# Fitting an antibody Fv to an HNH endonuclease

The target is an HNH endonuclease from Pseudobutyrivibrio, or possibly one domain of it.

Target sequence: MSKSIMHQKDGTCYLCMMLKGDYDDHKITEEHHAVFGIANRNLAEHYGLKVYLCPEHHRTGKEAVHRNYKITKYLQEKAQVVFESKYPNESFREIFGKNFKLEDKPPEKKEIPKEPGFRFLEEE

The starting design is an antibody Fv with no reliably modelled position on the target, so none of its contacts can be assigned.

Starting sequences: VH: EVQLVESGGGLVQPGGSLRLSCAASGFTLSAAIMHWVRQAPGKGLEWVAKILVRFGITYYADSVKGRFTISADTSKNTAYLQMNSLRAEDTAVYYCSRVEDDSDSEAFDYWGQGTLVTVSS VL: DIQMTQSPSSLSASVGDRVTITCRASQDIYDDLAWYQQKPGKAPKLLIYSADTLESGVPSRFSGSRSGTDFTLTISSLQPEDFATYYCQQDYDITSYTFGQGTKVEIK

The two are predicted to dock like this:
């Protein structure tokens, strides 16, 4: 398996950090390939476009990548940004067949809410 | 109709080399993920290698890393397995298999009939 | 490596019997499991992928299910053509695929 260029396997959950500012490094996490599709999953493995997610953000929660298309698109945008920084002479669009940076954004969560609370992520 | 035909098996001495071919028809190899899977006589299945043909990206089982090389020639619609430094434990029927790029899973939906490799002194 | 443990290693059954074969993964692989049938002298044939999805052209008497890391292949009413060896295979780790050791289904 390749090492991730997006996220160290250090006990943190990528989405806990990015969405909630939760930097707890004692979480049980699972590997997630940040670009969906059979070919894209294989390419993500090759290029290290992987993050580590707690079960809530991986599969079971309302903000889980497998349950919320806006979170899915958010991770794909982040993967593209990291890819283009690491491999500036490669074309993400030619390799992965799509450009995620121009059209799709996660729900507007610019900062962690001042109140502990959940963002609503359903907007299409 | 999709067909995969393996060839190039035979008897070889330990330390020897052999190249297997997997001739594909009924689909374009460049759109596929190709695999080699082997089965020792009377034993179960063991995955050996895979290639993302369009990109030339490869993965190998630990048991064959550094000794085996998977490749493809899209102009001949053929995948290959170059086997070097052969050992007795490499004796098996070798199957090639395909996963389509647009499949719902990584499962192997098409298989050839296999070619026997025997490594013996 | 993800180990796949099949049981039983073999079984004897009669035509019409309900047959159940199990496969356990050494870690969570979610639904990333396939089942194959292999007859003597033939290549394996895909029966089920994604744990419970029937491959096109496979008879409906075959079914798959998952409970955690335990997977089950069921043949609801065994037919003469179903005497074969069955293998499970994880496709969760796309850099290192592993198969169960196989279950031989024999005629009683």
């Amino acid at each position: 398996m390749s090492k991730s260029i997006m996220h160290q396997k250090d006990g943190t959950c990528y989405l806990c950090m990015m969405l909630k500012g939760d930097y707890d490094d004692h979480k049980i996490t699972e590997e997630h390939h940040a670009v969906f599709g059979i070919a894209n999953r294989n390419l993500a493995e090759h290029y290290g476009l992987k993050v580590y997610l707690c079960p809530e953000h991986h599969r079971t929660g309302k903000e889980a990548v497998h349950r919320n298309y806006k979170i899915t698109k958010y991770l794909q945008e982040k993967a593209q940004v990291v890819f283009e920084s690491k491999y500036p002479n490669e074309s993400f669009r030619e390799i992965f067949g799509k450009n995620f940076k121009l059209e799709d954004k996660p729900p507007e969560k610019k900062e962690i809410p001042k109140e502990p609370g959940f963002r609503f992520l359903e907007e299409e | 109709e999709v067909q995969l035909v393996e060839s190039g098996g035979g008897l070889v001495q330990p330390g020897g080399s052999l190249r297997l071919s997997c001739a594909a028809s009924g689909f374009t190899l460049s759109a596929a993920i190709m695999h080699w899977v082997r089965q020792a006589p009377g034993k179960g299945l063991e995955w050996v290698a895979k290639i993302l043909v369009r990109f030339g990206i490869t993965y190998y089982a630990d048991s064959v890393k550094g000794r085996f090389t998977i490749s493809a020639d899209t102009s001949k619609n053929t995948a290959y397995l170059q086997m070097n430094s052969l050992r007795a434990e490499d004796t098996a029927v070798y199957y090639c298999s395909r996963v389509e790029d647009d499949s719902d899973s990584e499962a192997f939906d098409y298989w050839g009939q296999g070619t026997l490799v025997t490594v013996s002194s | 490596d993800i180990q796949m443990t099949q049981s039983p290693s073999s079984l004897s059954a009669s035509v019409g019997d309900r047959v159940t074969i199990t496969c356990r993964a050494s870690q969570d692989i979610y639904d990333d499991l396939a089942w194959y049938q292999q007859k003597p002298g033939k290549a394996p044939k895909l029966l089920i992928y994604s744990a419970d999805t029937l491959e096109s052209g496979v008879p409906s008497r075959f079914s798959g299910s998952r409970s955690g890391t335990d997977f089950t292949l069921t043949i609801s009413s065994l037919q003469p053509e179903d005497f074969a060896t069955y293998y499970c295979q994880q496709d969760y780790d796309i850099t290192s695929y592993t198969f169960g050791q196989g279950t031989k289904v024999e005629i009683k």

Every structure and every change in binding described here comes from computation, not experiment. Heavy- and light-chain residues carry the prefixes H: and L:, target residues carry none, and numbering runs sequentially along each chain. Each variant is built on and compared with the incumbent, the best design so far.

## 1. H:Leu52 and H:Arg54

The first variant changes H:leucine 52 to asparagine and H:arginine 54 to lysine, both in CDR-H2 and without known partners. It is expected to be a weaker binder than the starting design. The pose remains uncertain, so no contact explains the loss.

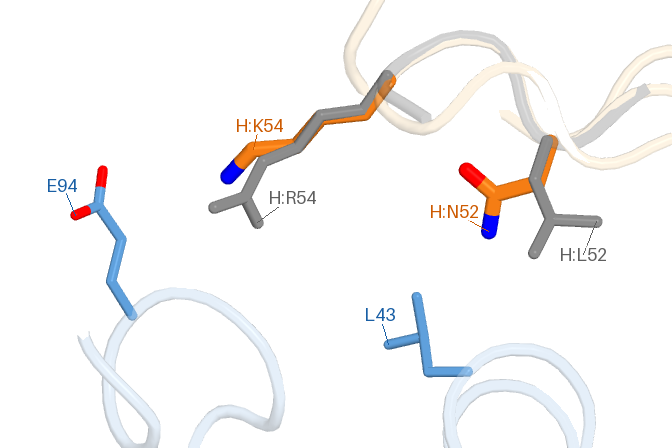
H:Leu52 to asparagine and H:Arg54 to lysine near Leu43 and Glu94, with the old binder overlaid on the new pose, old side chains gray, new ones orange and target residues blue. In every panel, a dashed line is a polar contact in that particular model; the text goes by what most predictions agree on, which may be fewer bonds.

## 2. H:Leu52 and L:Tyr92

Here H:leucine 52 to arginine accompanies L:tyrosine 92 to tryptophan in CDR-L3, again with no established contacts. Weaker binding is expected. Both side chains grow and one gains a charge, but without a dependable pose neither can be blamed.

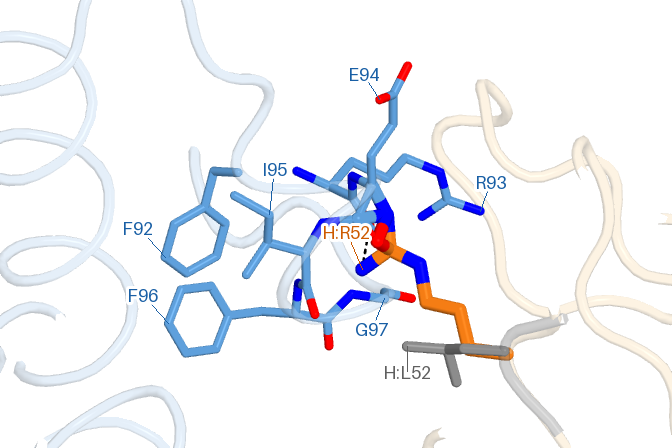
H:Leu52 to arginine beside target residues Phe92 to Gly97, with the old binder overlaid on the new pose.

## 3. H:Leu52 and H:Asp104

This variant pairs H:leucine 52 to isoleucine with H:aspartate 104 to leucine in CDR-H3. Neither original residue has a defined partner. The result is expected to be a weaker binder. The added hydrophobic surface brings no settled pose, and the cause is unclear.

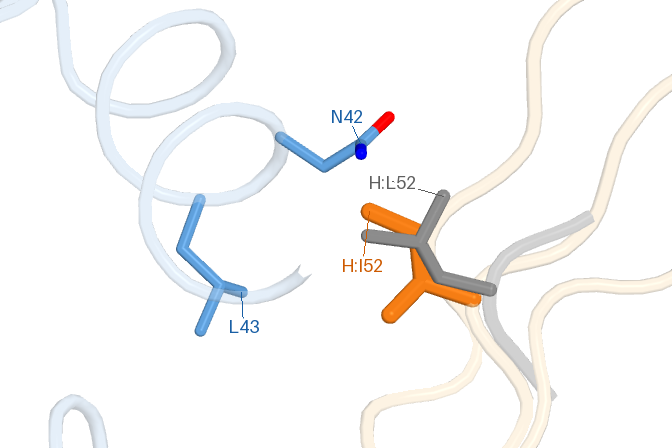
H:Leu52 to isoleucine, with Asn42 and Leu43.

## 4. H:Ile33 and H:Phe55

The mutations are H:isoleucine 33 to tyrosine in CDR-H1 and H:phenylalanine 55 to tryptophan in CDR-H2, whose contacts are likewise unknown. A weaker binder is the expected result. Large aromatics can bury much surface where there is room, but these find no reliable placement.

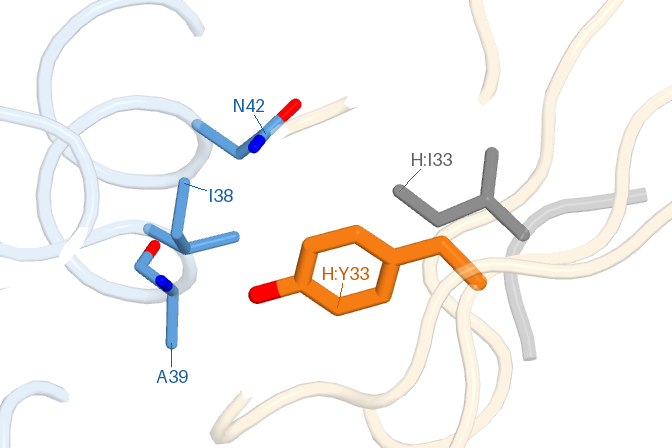
H:Ile33 to tyrosine, with Ile38, Ala39 and Asn42.

## 5. H:Asp101 and H:Ser103

Two CDR-H3 residues without assigned contacts change: H:aspartate 101 to asparagine and H:serine 103 to glycine. The variant is expected to bind about as well as the starting design, which remains the incumbent. Removing a charge and allowing more backbone freedom leave the pose unresolved.

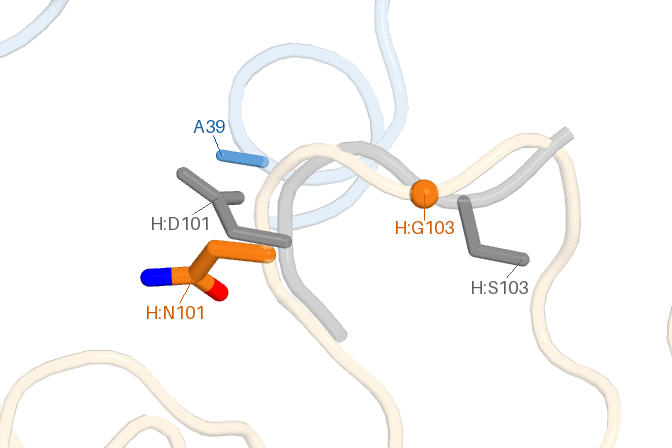
H:Asp101 to asparagine and H:Ser103 to glycine, with Ala39.

## 6. H:Asp101 and L:Asp32

This variant combines H:aspartate 101 to leucine with L:aspartate 32 to glutamate in CDR-L1. Neither aspartate has a known partner. It is expected to be a stronger binder and becomes the incumbent, carrying both mutations forward.

A defined pose now emerges. H:Leu101 rests against the helical residue Ala39, while L:Glu32 forms a salt bridge with Arg41 and lies against Pro116. Leucine plausibly suits alanine's nonpolar surface, and glutamate reaches one methylene farther than aspartate, though their contributions cannot be separated.

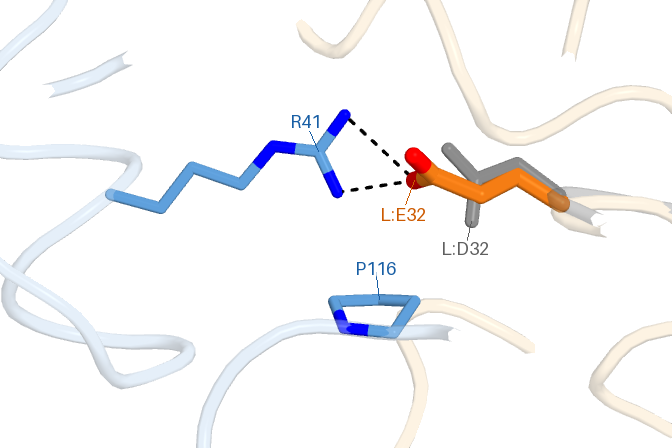
L:Asp32 to glutamate, with Arg41 and Pro116 and the old binder overlaid on the new pose.

## 7. H:Phe55 and L:Glu32

Next come H:phenylalanine 55 to arginine and L:glutamate 32 to aspartate. The phenylalanine lies against Leu43 and Ile95, and the glutamate engages Arg41 and Pro116. Expected binding is essentially unchanged, and the incumbent stays.

H:Arg55 keeps only Leu43, L:Asp32 merely grazes Arg41, and H:Leu52 shifts from Asn42 to Leu43. The Ile95 contact and this salt bridge seem dispensable here, although opposing effects could be cancelling.

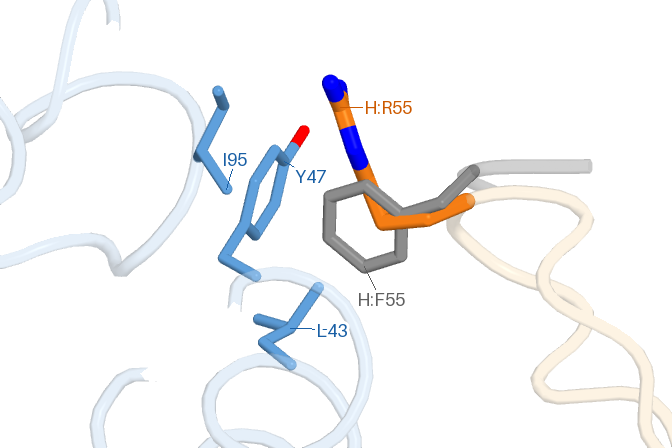
H:Phe55 to arginine, with Leu43, Tyr47 and Ile95.

## 8. H:Leu101 and H:Glu106

H:leucine 101 to aspartate is joined by H:glutamate 106 to glutamine, also in CDR-H3. The leucine covers Ala39, while the glutamate lies against Ile38 and hydrogen-bonds to Asn42. This variant is expected to be a much weaker binder.

The defined pose disappears. A carboxylate beside Ala39 may be costly, as may losing the charge at H:106 near Arg41. Either or both could be responsible.

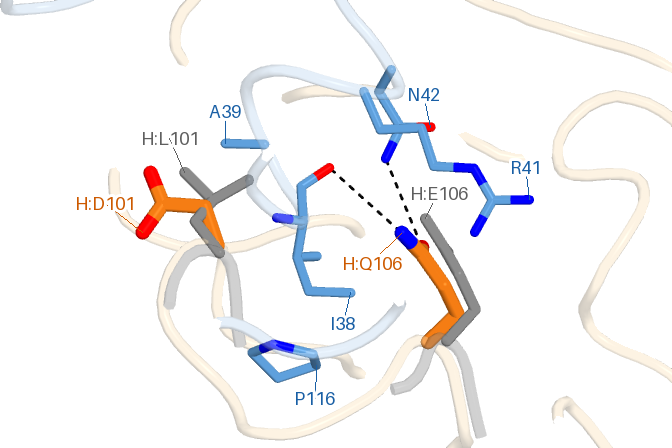
H:Glu106 to glutamine and H:Leu101 to aspartate, with Ile38, Ala39, Arg41, Asn42 and Pro116.

## 9. H:Ile57 and L:Asp91

The mutations are H:isoleucine 57 to threonine in CDR-H2 and L:aspartate 91 to serine in CDR-L3. The isoleucine sits against His46, and the aspartate brushes Arg41. Far weaker binding is expected.

Again no reliable pose survives. Threonine offers less nonpolar surface to the histidine ring, and serine removes a negative charge near Arg41, so each is a plausible cause.

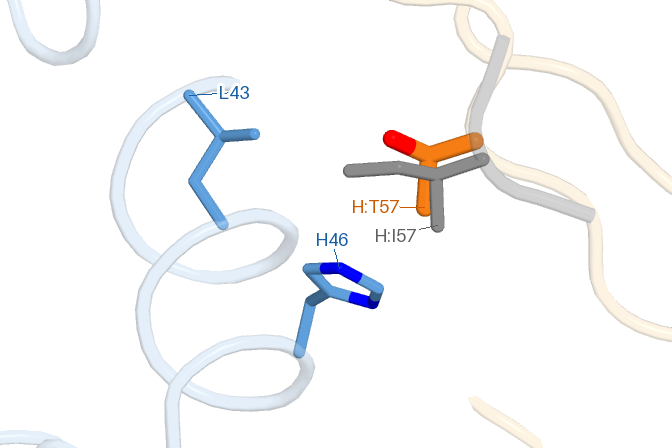
H:Ile57 to threonine, with Leu43 and His46.

## 10. H:Phe55 and H:Asp104

This variant changes H:phenylalanine 55 to asparagine and H:aspartate 104 to serine. The ring contacts Leu43 and Ile95, whereas the aspartate only skims Ile38 and Pro116. The design is expected to be a stronger binder and takes over as the incumbent.

H:Asn55 retains Leu43, H:Ser104 lightly meets the stretch from Lys114 to Gly117, and H:Leu52 moves from Asn42 to Leu43. A small neutral residue may sit more easily near Glu115, but the contacts do not clearly explain the gain. As in variant 7, position H:55 manages without a ring.

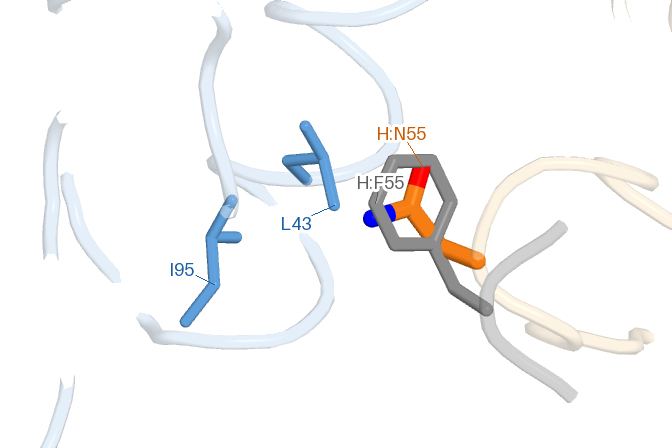
H:Phe55 to asparagine, with Leu43 and Ile95.

## 11. H:Tyr59 and L:Asp28

H:tyrosine 59 to leucine in CDR-H2 is paired with L:aspartate 28 to asparagine in CDR-L1. The tyrosine grazes Asn42, Glu45 and His46, and the aspartate has no persistent contact. A stronger binder is expected, and both mutations pass into the new incumbent.

H:Leu59 makes no lasting contact, and L:Asn28 just reaches Glu30. The clearer changes lie elsewhere: H:Glu106 gains a salt bridge to Arg41, L:Glu32 gains one to Arg59, and L:Tyr30 settles against Glu30. Trimming the ring or removing a like charge near Glu30 may let the Fv seat more closely.

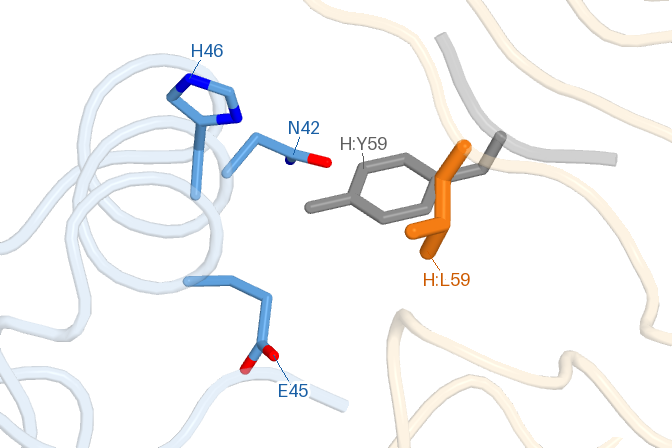
H:Tyr59 to leucine, with Asn42, Glu45 and His46.

## 12. L:Asp31 and L:Tyr92

Here the mutations are L:aspartate 31 to glutamine in CDR-L1 and L:tyrosine 92 to histidine. The aspartate forms a salt bridge with Arg119, and the tyrosine has a backbone hydrogen bond to Arg41. The variant is expected to bind about equally well, so the incumbent is retained.

L:Gln31 still lies against Arg119, and L:His92 keeps the hydrogen bond, as befits a main-chain interaction. The bridges from H:Glu106 to Arg41 and L:Glu32 to Arg59 also lapse, which suggests that individual ion pairs need not be decisive.

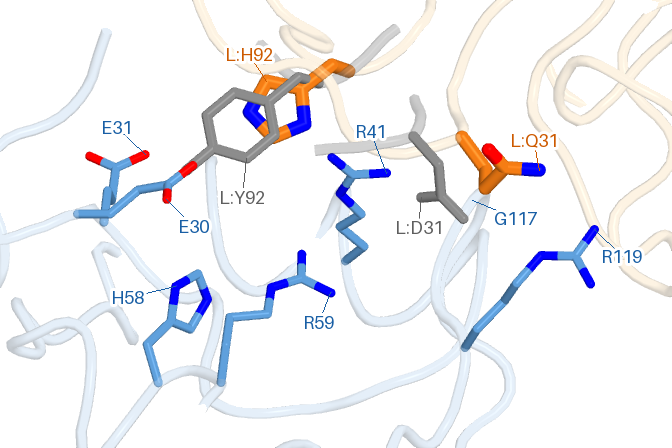
L:Tyr92 to histidine and L:Asp31 to glutamine, with Glu30, Arg41, Arg59 and Arg119 among the surrounding residues.

## 13. H:Leu101 and L:Ser50

This variant combines H:leucine 101 to valine with L:serine 50 to tryptophan in CDR-L2. The leucine rests on Ala39, and the serine is in marginal contact with Arg119. It is expected to be a weaker binder.

H:Val101 still meets Ala39 and L:Trp50 lies against Arg119, but H:Glu106 loses its hydrogen bond to Asn42. The shorter valine or the bulky indole may disturb the seating of CDR-H3.

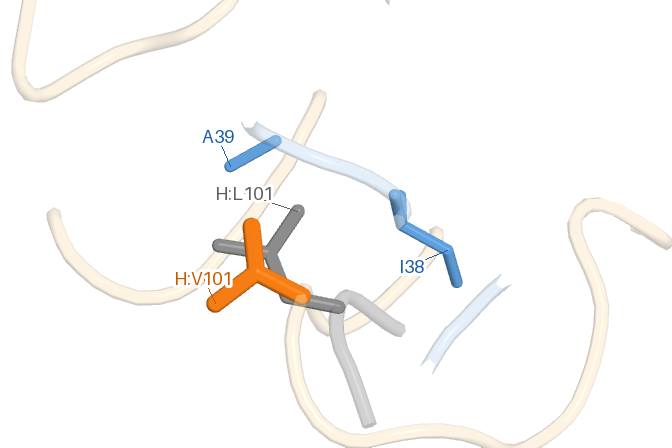
H:Leu101 to valine, with Ile38 and Ala39.

## 14. H:Ile33 and H:Ser103

H:isoleucine 33 to valine accompanies H:serine 103 to arginine. The isoleucine brushes Ile38 and Asn42, and the serine shares a main-chain hydrogen bond with Gly117. No appreciable change in binding is expected, and the incumbent stands.

H:Val33 keeps its light contacts, while H:Arg103 gives up Gly117 and grazes Ile38. Asn42 loses its contacts with H:Glu106 and L:Ile94, but H:Leu52 now packs against it and H:Leu101 reaches Ile38. These gains and losses may balance.

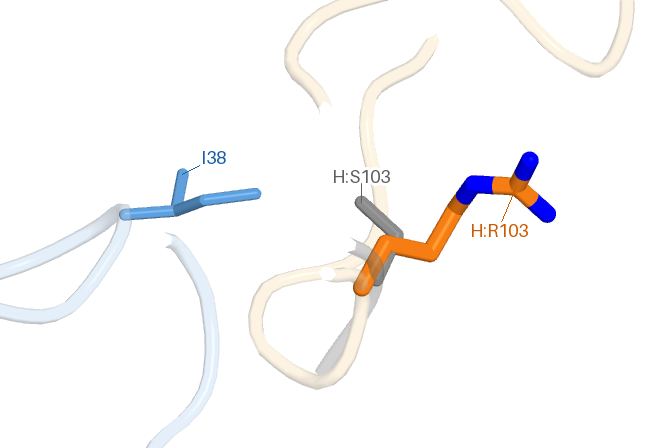
H:Ser103 to arginine, with Ile38.

## 15. H:Leu52 and H:Ser104

The mutations are H:leucine 52 to phenylalanine and H:serine 104 to asparagine. The leucine lies against Ala39 and Leu43, and the serine lightly touches Gly117. The variant is expected to be a far weaker binder.

H:Phe52 meets the same two residues, H:Asn104 grazes Ile38, and the bridge from H:Glu106 to Arg41 breaks. Variant 12 tolerates losing that bridge, so poor fit of one or both larger side chains seems a likelier cause.

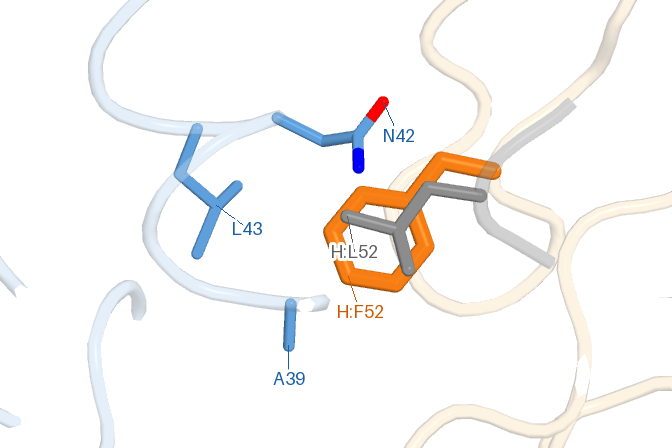
H:Leu52 to phenylalanine, with Ala39, Asn42 and Leu43.

## The resulting design

Variant 11 is the best overall, carrying H:Asn55, H:Leu59, H:Leu101, H:Ser104, L:Asn28 and L:Glu32. It is expected to be a much stronger binder than the starting design, and its modelled interface is moderately confident.

Final sequences: VH: EVQLVESGGGLVQPGGSLRLSCAASGFTLSAAIMHWVRQAPGKGLEWVAKILVRNGITLYADSVKGRFTISADTSKNTAYLQMNSLRAEDTAVYYCSRVELDSSSEAFDYWGQGTLVTVSS VL: DIQMTQSPSSLSASVGDRVTITCRASQNIYDELAWYQQKPGKAPKLLIYSADTLESGVPSRFSGSRSGTDFTLTISSLQPEDFATYYCQQDYDITSYTFGQGTKVEIK

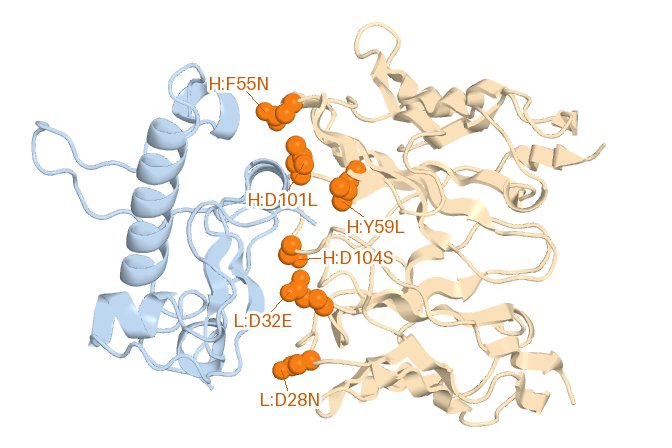
The final complex, with the target pale blue, the binder pale orange and side chains that differ from the start as orange spheres.

## What this target wants

The predictions favor aliphatic side chains along the helical surface from Ile38 to His46: H:Val99 on Ile38, H:Leu101 on Ala39, H:Leu52 on Ala39 and Leu43, and H:Ile57 on His46. L:Ile94 adds packing against His33, Arg41 and Asn42, and L:Thr95 against Glu45.

They also favor polar partners around this patch. H:Glu106 and L:Glu32 pair with Arg41, L:Glu32 with Arg59 as well, and L:Asp31 with Arg119, though not every bridge appears essential. H:Lys50 and H:Glu106 hydrogen-bond to Asn42, and L:Tyr30 to Glu30. Backbone bonds join L:Tyr92 to Arg41 and H:Ser103 to Gly117. Smaller or neutral residues appear to suit H:55, H:59, H:104 and L:28.

Because all mutations come in pairs, the warnings are provisional. Every variant replacing H:Leu52 is predicted to bind more weakly, as is every one introducing tryptophan. The predictions also argue against making H:101 or H:57 polar while removing the acid at H:106 or L:91, respectively, since both combinations lose the defined pose.